Mutating a minibinder against a Knr4/Smi1-like protein

The starting design was a 94-residue minibinder that rested mainly through its third helix on a Knr4/Smi1-like domain-containing protein from Pseudomonadota. All structures and binding outcomes here were computed predictions, not laboratory measurements.

Target: MTNVPPELIAYHQSGKSLVCELDVSPFLCEFWPLDELERYNQEYEVSEYAAGYFGFATNGGGEMYAISPSGTVVYLPFIGMEPEAAREIAASWHSFEGMLRNAL

Starting design: MSERERLREEAEELKERLEEKVREYFADDPEVLEELLGYIEKQVEIVLANSEEPKRQILLLKDLAKYVVYIARKHGKPELAEEVEEIAEEVLEQ

Structure prediction before any mutation:
Amino acid sequence: MTNVPPELIAYHQSGKSLVCELDVSPFLCEFWPLDELERYNQEYEVSEYAAGYFGFATNGGGEMYAISPSGTVVYLPFIGMEPEAAREIAASWHSFEGMLRNAL
Amino acid sequence: MSERERLREEAEELKERLEEKVREYFADDPEVLEELLGYIEKQVEIVLANSEEPKRQILLLKDLAKYVVYIARKHGKPELAEEVEEIAEEVLEQ
Repeated sequence: MTNVPPELIAYHQSGKSLVCELDVSPFLCEFWPLDELERYNQEYEVSEYAAGYFGFATNGGGEMYAISPSGTVVYLPFIGMEPEAAREIAASWHSFEGMLRNAL
Repeated sequence: MSERERLREEAEELKERLEEKVREYFADDPEVLEELLGYIEKQVEIVLANSEEPKRQILLLKDLAKYVVYIARKHGKPELAEEVEEIAEEVLEQ
């Protein structure tokens, strides 16, 4: 069994691009591989520093994309990670997914 | 050598090799070159300032390489992108 949010599983299974762009600086959204999502969250200690958040991609600027406990999509910084440091990008996964463009 | 010292050496080596290649490929675009060199220096500085967190240091260094790959491809330099991927694999010992 997995702690991976179902929307991420569905996105990865859809065959959509895992290297994307969006109009929020620094513009890159590169998804971590599905089978590494739990490992990345463990290595960043997300549950310790930002309980209830689940990271799934990098922006290449020292921040991860994460799904918040309320279902919003946010940037979480690698350094100084805490819920108060989160910056909302989208109100829901569906809204976030609509912002993505293939980067390659 | 301690894990902290090894990771510091890896960060400094990655910085040096990335800067060398970025200078080579963006010599004719000084605005992009200056921005990318500044980005590399900023990210390595963050890594070095947080030397007590070796797992996060490695992830940040891989993140830096991914960003340089992205910029290289965005500016039509796929050869640079491939070299950066190779450098990151060599330096960071995935």

At the center, binder D63 hydrogen-bonded to target T58 and the backbone of a glycine loop, G60 to G62, which binder Y39 also reached. To one side, binder R56 formed a salt bridge with target E45, while binder N50, L59 and L60 lay against a patch including target Y44, F78 and I79. To the other, binder K66 paired with target E30, and binder Y70 hydrogen-bonded to target E21. Each trial modified the template, meaning the best design so far.

1. R56V/D63Y was evaluated, and the verdict was a large predicted loss. No reliable bound arrangement emerged. Valine could not replace the arginine's salt bridge, and tyrosine was probably too bulky for the aspartate's place against the target's glycine loop, but either mutation could have been responsible.

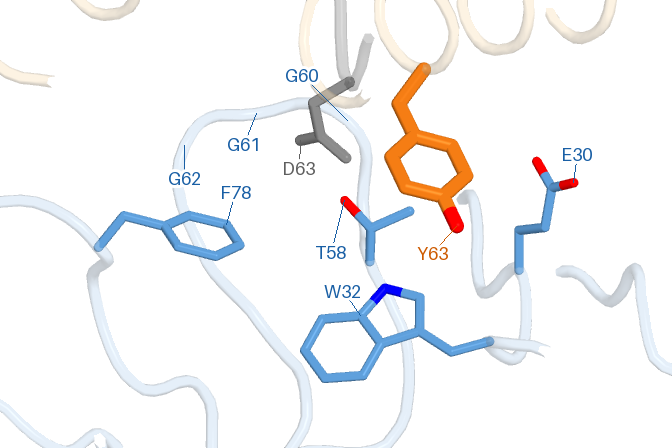
Binder D63Y, with the old side chain in gray, the new in orange, and target residues including T58, G60 and G62 in blue. The close-ups each come from a single predicted structure, whose polar contacts are dashed; some don't hold up in repeat predictions, and the text doesn't count them.

2. The I46F/L60V variant was predicted to be much the stronger binder. Phenylalanine settled against target I79, which isoleucine had only grazed, and valine reached I79 while retaining target G62 and F78. Binder Q43 also gained a hydrogen bond to the target's G61 backbone. Better hydrophobic fit plausibly explained the joint gain, and this variant became the template.

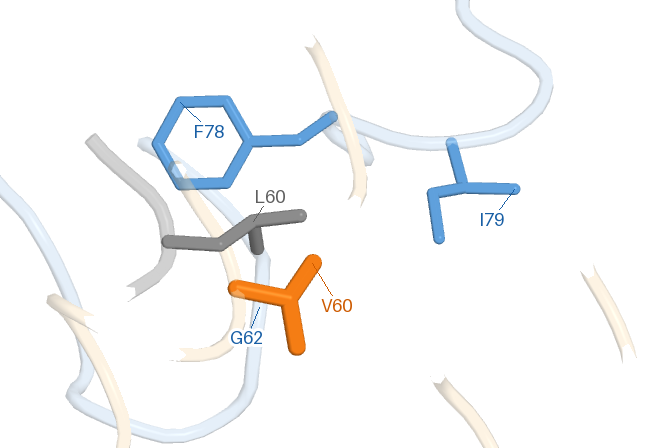
Binder L60V beside target G62, F78 and I79.

3. Predicted affinity for F46I/R56N went down sharply. Restoring isoleucine loosened the contact with target I79. Asparagine hydrogen-bonded to the target's F78 backbone but gave up the arginine's bonds to target Y44 and E45. Both losses may have mattered.

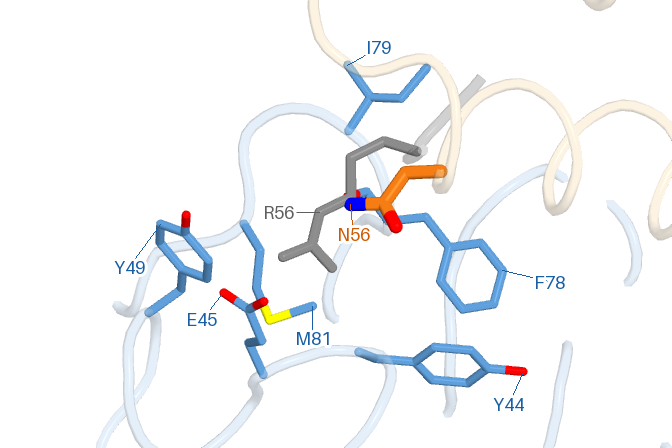
Binder R56N near target Y44, E45 and F78.

4. What R56P/K66I did to predicted binding was leave it about as it was. The salt bridges to target E45 and E30 disappeared, leaving proline against target I79 and isoleucine against target T58. Binder K55 gained a hydrogen bond to the target's E43 backbone, but the contacts did not readily explain such tolerance. The template was kept.

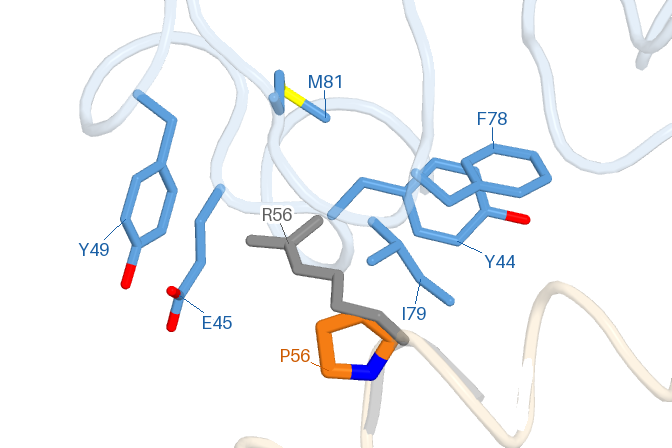
Binder R56P near target Y44, E45 and I79.

5. Variant Q57L/L59P, modelled against the target, showed a large loss in affinity. Leucine made fuller contact with target I79, and proline still touched target Y44 and F78, but binder Q43 lost its hydrogen bond. Proline lacks a backbone amide hydrogen and may have disturbed the third helix more here than at position 56, nearer its start.

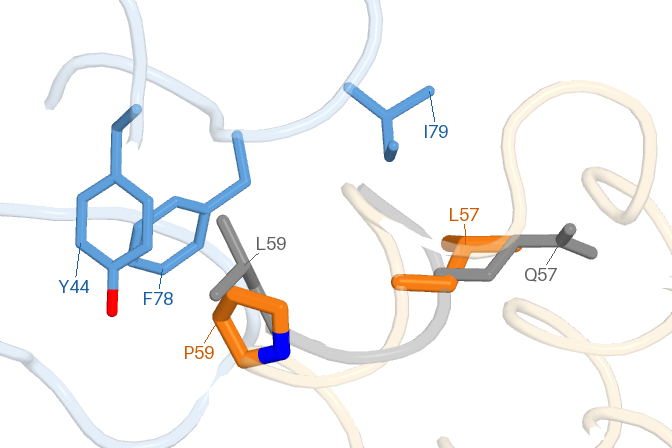
Binder Q57L/L59P with target Y44, F78 and I79.

6. As far as predicted binding went, L59F/Y67V was highly detrimental. Both positions kept their target partners, yet binder D63 no longer lay snugly against target G62, and binder K66 lost its salt bridge. Enlarging one side chain while shrinking another may have shifted how the helix sat.

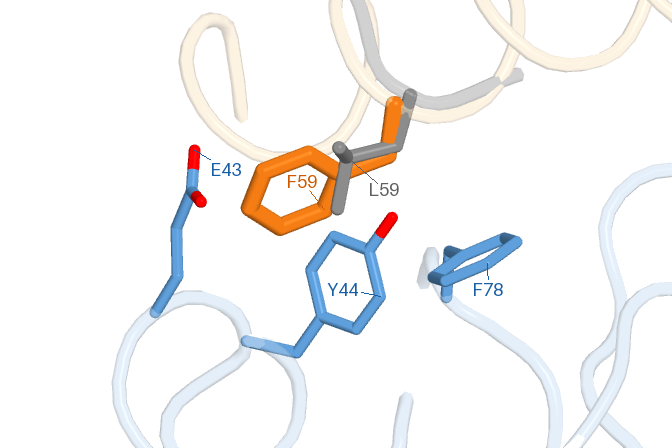
Binder L59F beside target E43, Y44 and F78.

7. For Y39N/R56M, the computed verdict was a large loss. The short asparagine lost tyrosine's hydrogen bond to the target's G60 backbone. Methionine lay against target Y44 and E45 but could not reproduce arginine's polar bonds, so the pair probably weakened two separate attachments.

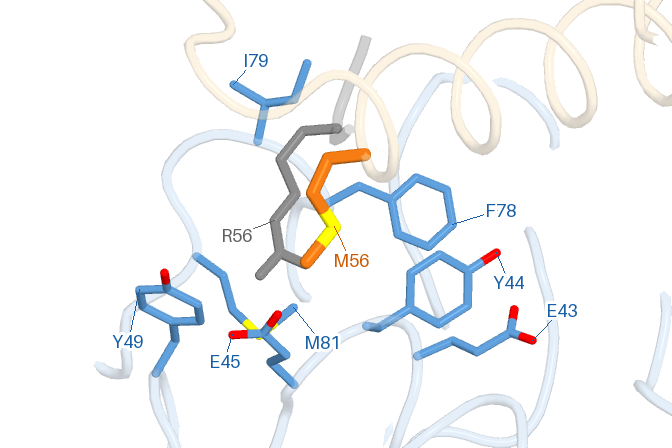
Binder R56M near target Y44, E45 and F78.

8. The L59I variant was predicted to be a stronger binder than the template, and replaced it. Isoleucine touched target Y44 and F78 just as leucine had, while binder V60 drew away from F78. No new contact accounted for the gain; branching closer to the backbone may simply have suited those aromatic rings.

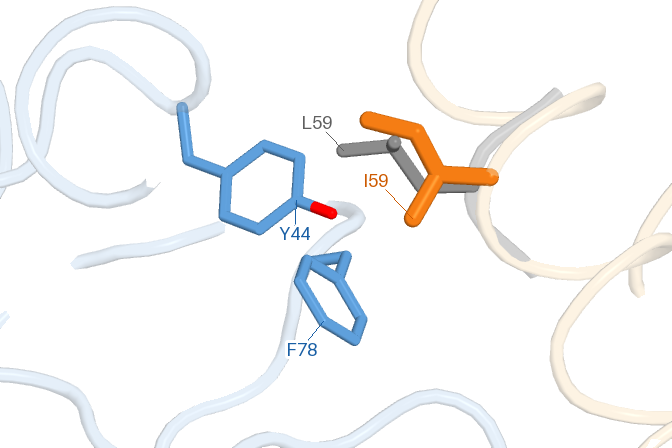
Binder L59I beside target Y44 and F78.

9. Predicted affinity for Y39H/Y70F went down. Histidine preserved the hydrogen bond to the target's G60 backbone. Phenylalanine kept the ring's neighbors and added target F27 but, lacking a hydroxyl, lost the hydrogen bond to target E21. This trial could not apportion the cost between the mutations.

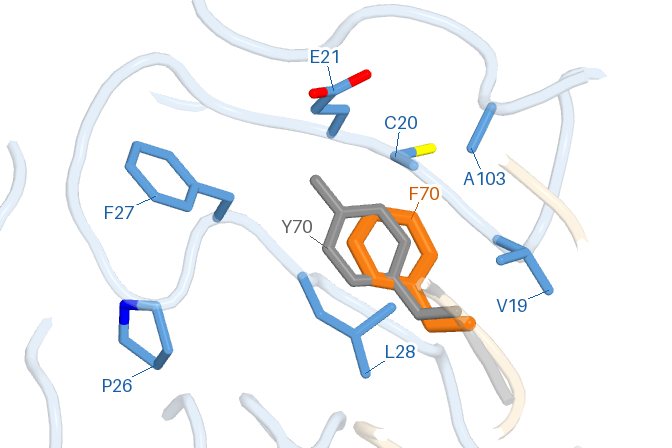
Binder Y70F among target E21, F27, L28 and A103.

10. Y39H on its own weakened predicted binding. The hydrogen bond to target G60 again survived, although binder K66 lost its salt bridge to target E30. Tyrosine's longer reach may have positioned the binder better. Because histidine alone was harmful, the preceding loss could not be pinned on Y70F.

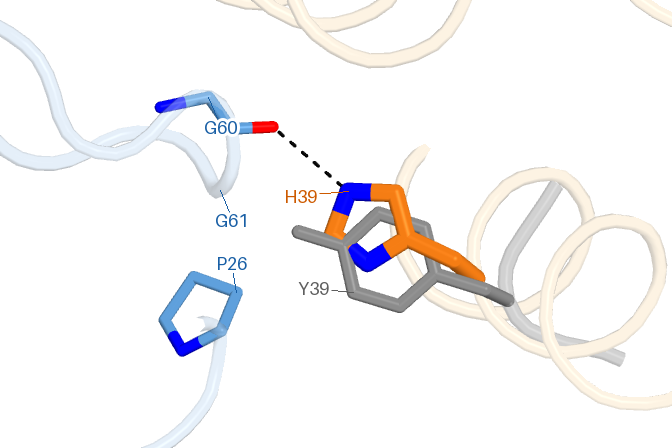
Binder Y39H near target P26, G60 and G61.

11. Variant Q57S, modelled against the target, showed essentially no change in affinity and was not carried forward. Glutamine and serine both merely brushed target I79, suggesting that this position contributed little.

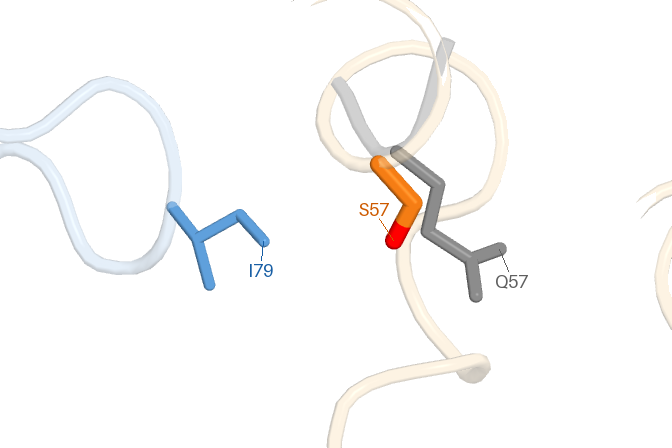
Binder Q57S near target I79.

12. For predicted binding, F46N/K74L was detrimental. The small, polar asparagine lost phenylalanine's contact with hydrophobic target I79, and uncharged leucine could not keep lysine's salt bridge to target E21. Binder K66 also lost its bridge. Packing, charge pairing or both could have explained the decline.

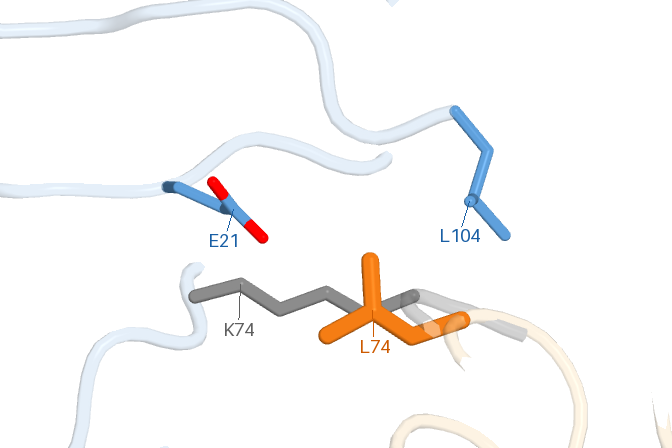
Binder K74L near target E21 and L104.

13. K55R was evaluated, and the predicted verdict was neutral, so the template stayed. Lysine had hydrogen-bonded to the target's E43 backbone, whereas arginine made only glancing contact. That bond was apparently dispensable.

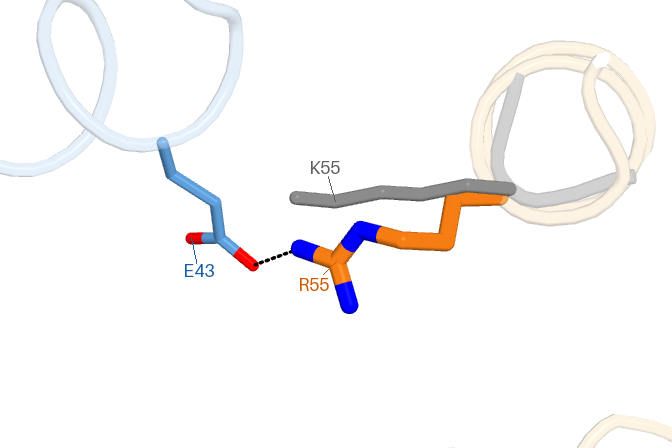
Binder K55R beside target E43.

14. The E53D variant was predicted to bind neither more strongly nor more weakly, and was set aside. The shorter side chain in this binder loop lost contact with target I79, and binder R56 kept its polar bonds while easing off target F78 and I79. Those packing contacts seemed to add little.

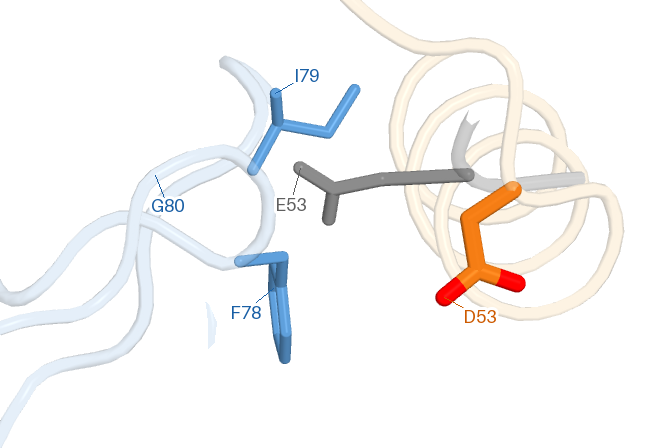
Binder E53D near target F78, I79 and G80.

15. Predicted affinity for R56H/L64Y fell steeply. Histidine hydrogen-bonded to target E45 and the F78 backbone, but lost the salt bridge and the bond to target Y44. Tyrosine pressed on target G61, where leucine had scarcely met the loop. Lost charge or crowding of the glycines may have been responsible.

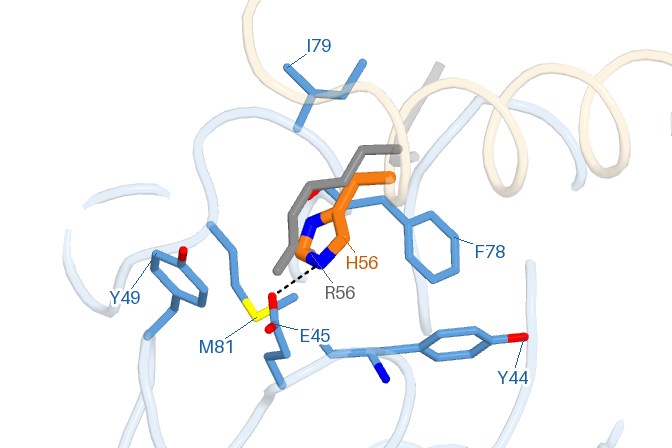
Binder R56H near target E45, Y49 and F78.

16. What R56L did to predicted binding was weaken it. Leucine lost the bonds to target Y44 and E45 and only skimmed target F78 and I79. This single mutation supported a role for arginine's reach and charge, although the neutral R56P/K66I result suggested that arginine was replaceable in some settings.

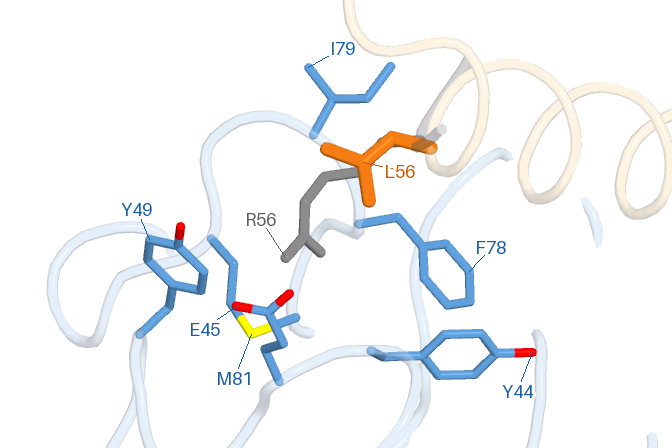
Binder R56L near target Y44, E45, F78 and I79.

17. Variant Q57E/K66R, modelled against the target, showed about the same affinity and was not adopted. Glutamate leaned more fully on target I79, and arginine maintained lysine's salt bridge to target E30, consistent with either positive side chain serving there.

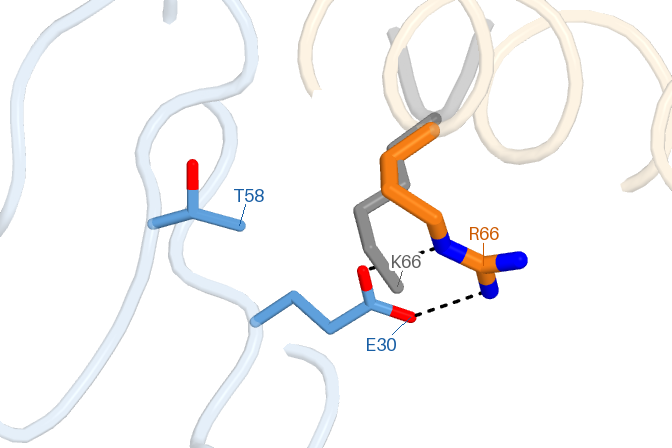
Binder K66R beside target E30 and T58.

The best design overall carried I46F/L59I/L60V, from trials 2 and 8. It was predicted to bind far better than the start, with a confidently modelled interface.

Final design: MSERERLREEAEELKERLEEKVREYFADDPEVLEELLGYIEKQVEFVLANSEEPKRQIIVLKDLAKYVVYIARKHGKPELAEEVEEIAEEVLEQ

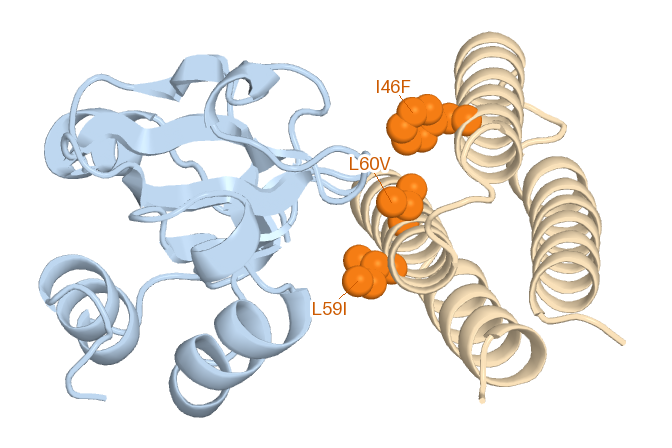
The final complex, with the target in pale blue, the binder in pale orange and the I46F/L59I/L60V side chains as orange spheres.

The predictions favored well-fitted hydrophobic side chains over target Y44, F78 and I79: isoleucine at binder position 59, and phenylalanine at 46 together with valine at 60. At the target's glycine loop, where the backbone was accessible, the favored design supplied hydrogen bonds from binder Y39, Q43 and D63, with binder Y67 alongside. It met the target's acidic E45, E30 and E21 with binder R56, K66 and K74 respectively, and binder Y70 also bonded to target E21. Among these polar residues, only Y39 and R56 had support from single mutations.

The predictions argued against histidine at binder position 39 and leucine at 56. Less certainly, because the mutations came in pairs, they disfavored proline or phenylalanine at 59, tyrosine at 63 or 64, smaller side chains at 46 or 67, and removing the charge at 74. Binder positions 53, 55, 57 and 66 appeared to leave the most room for variation.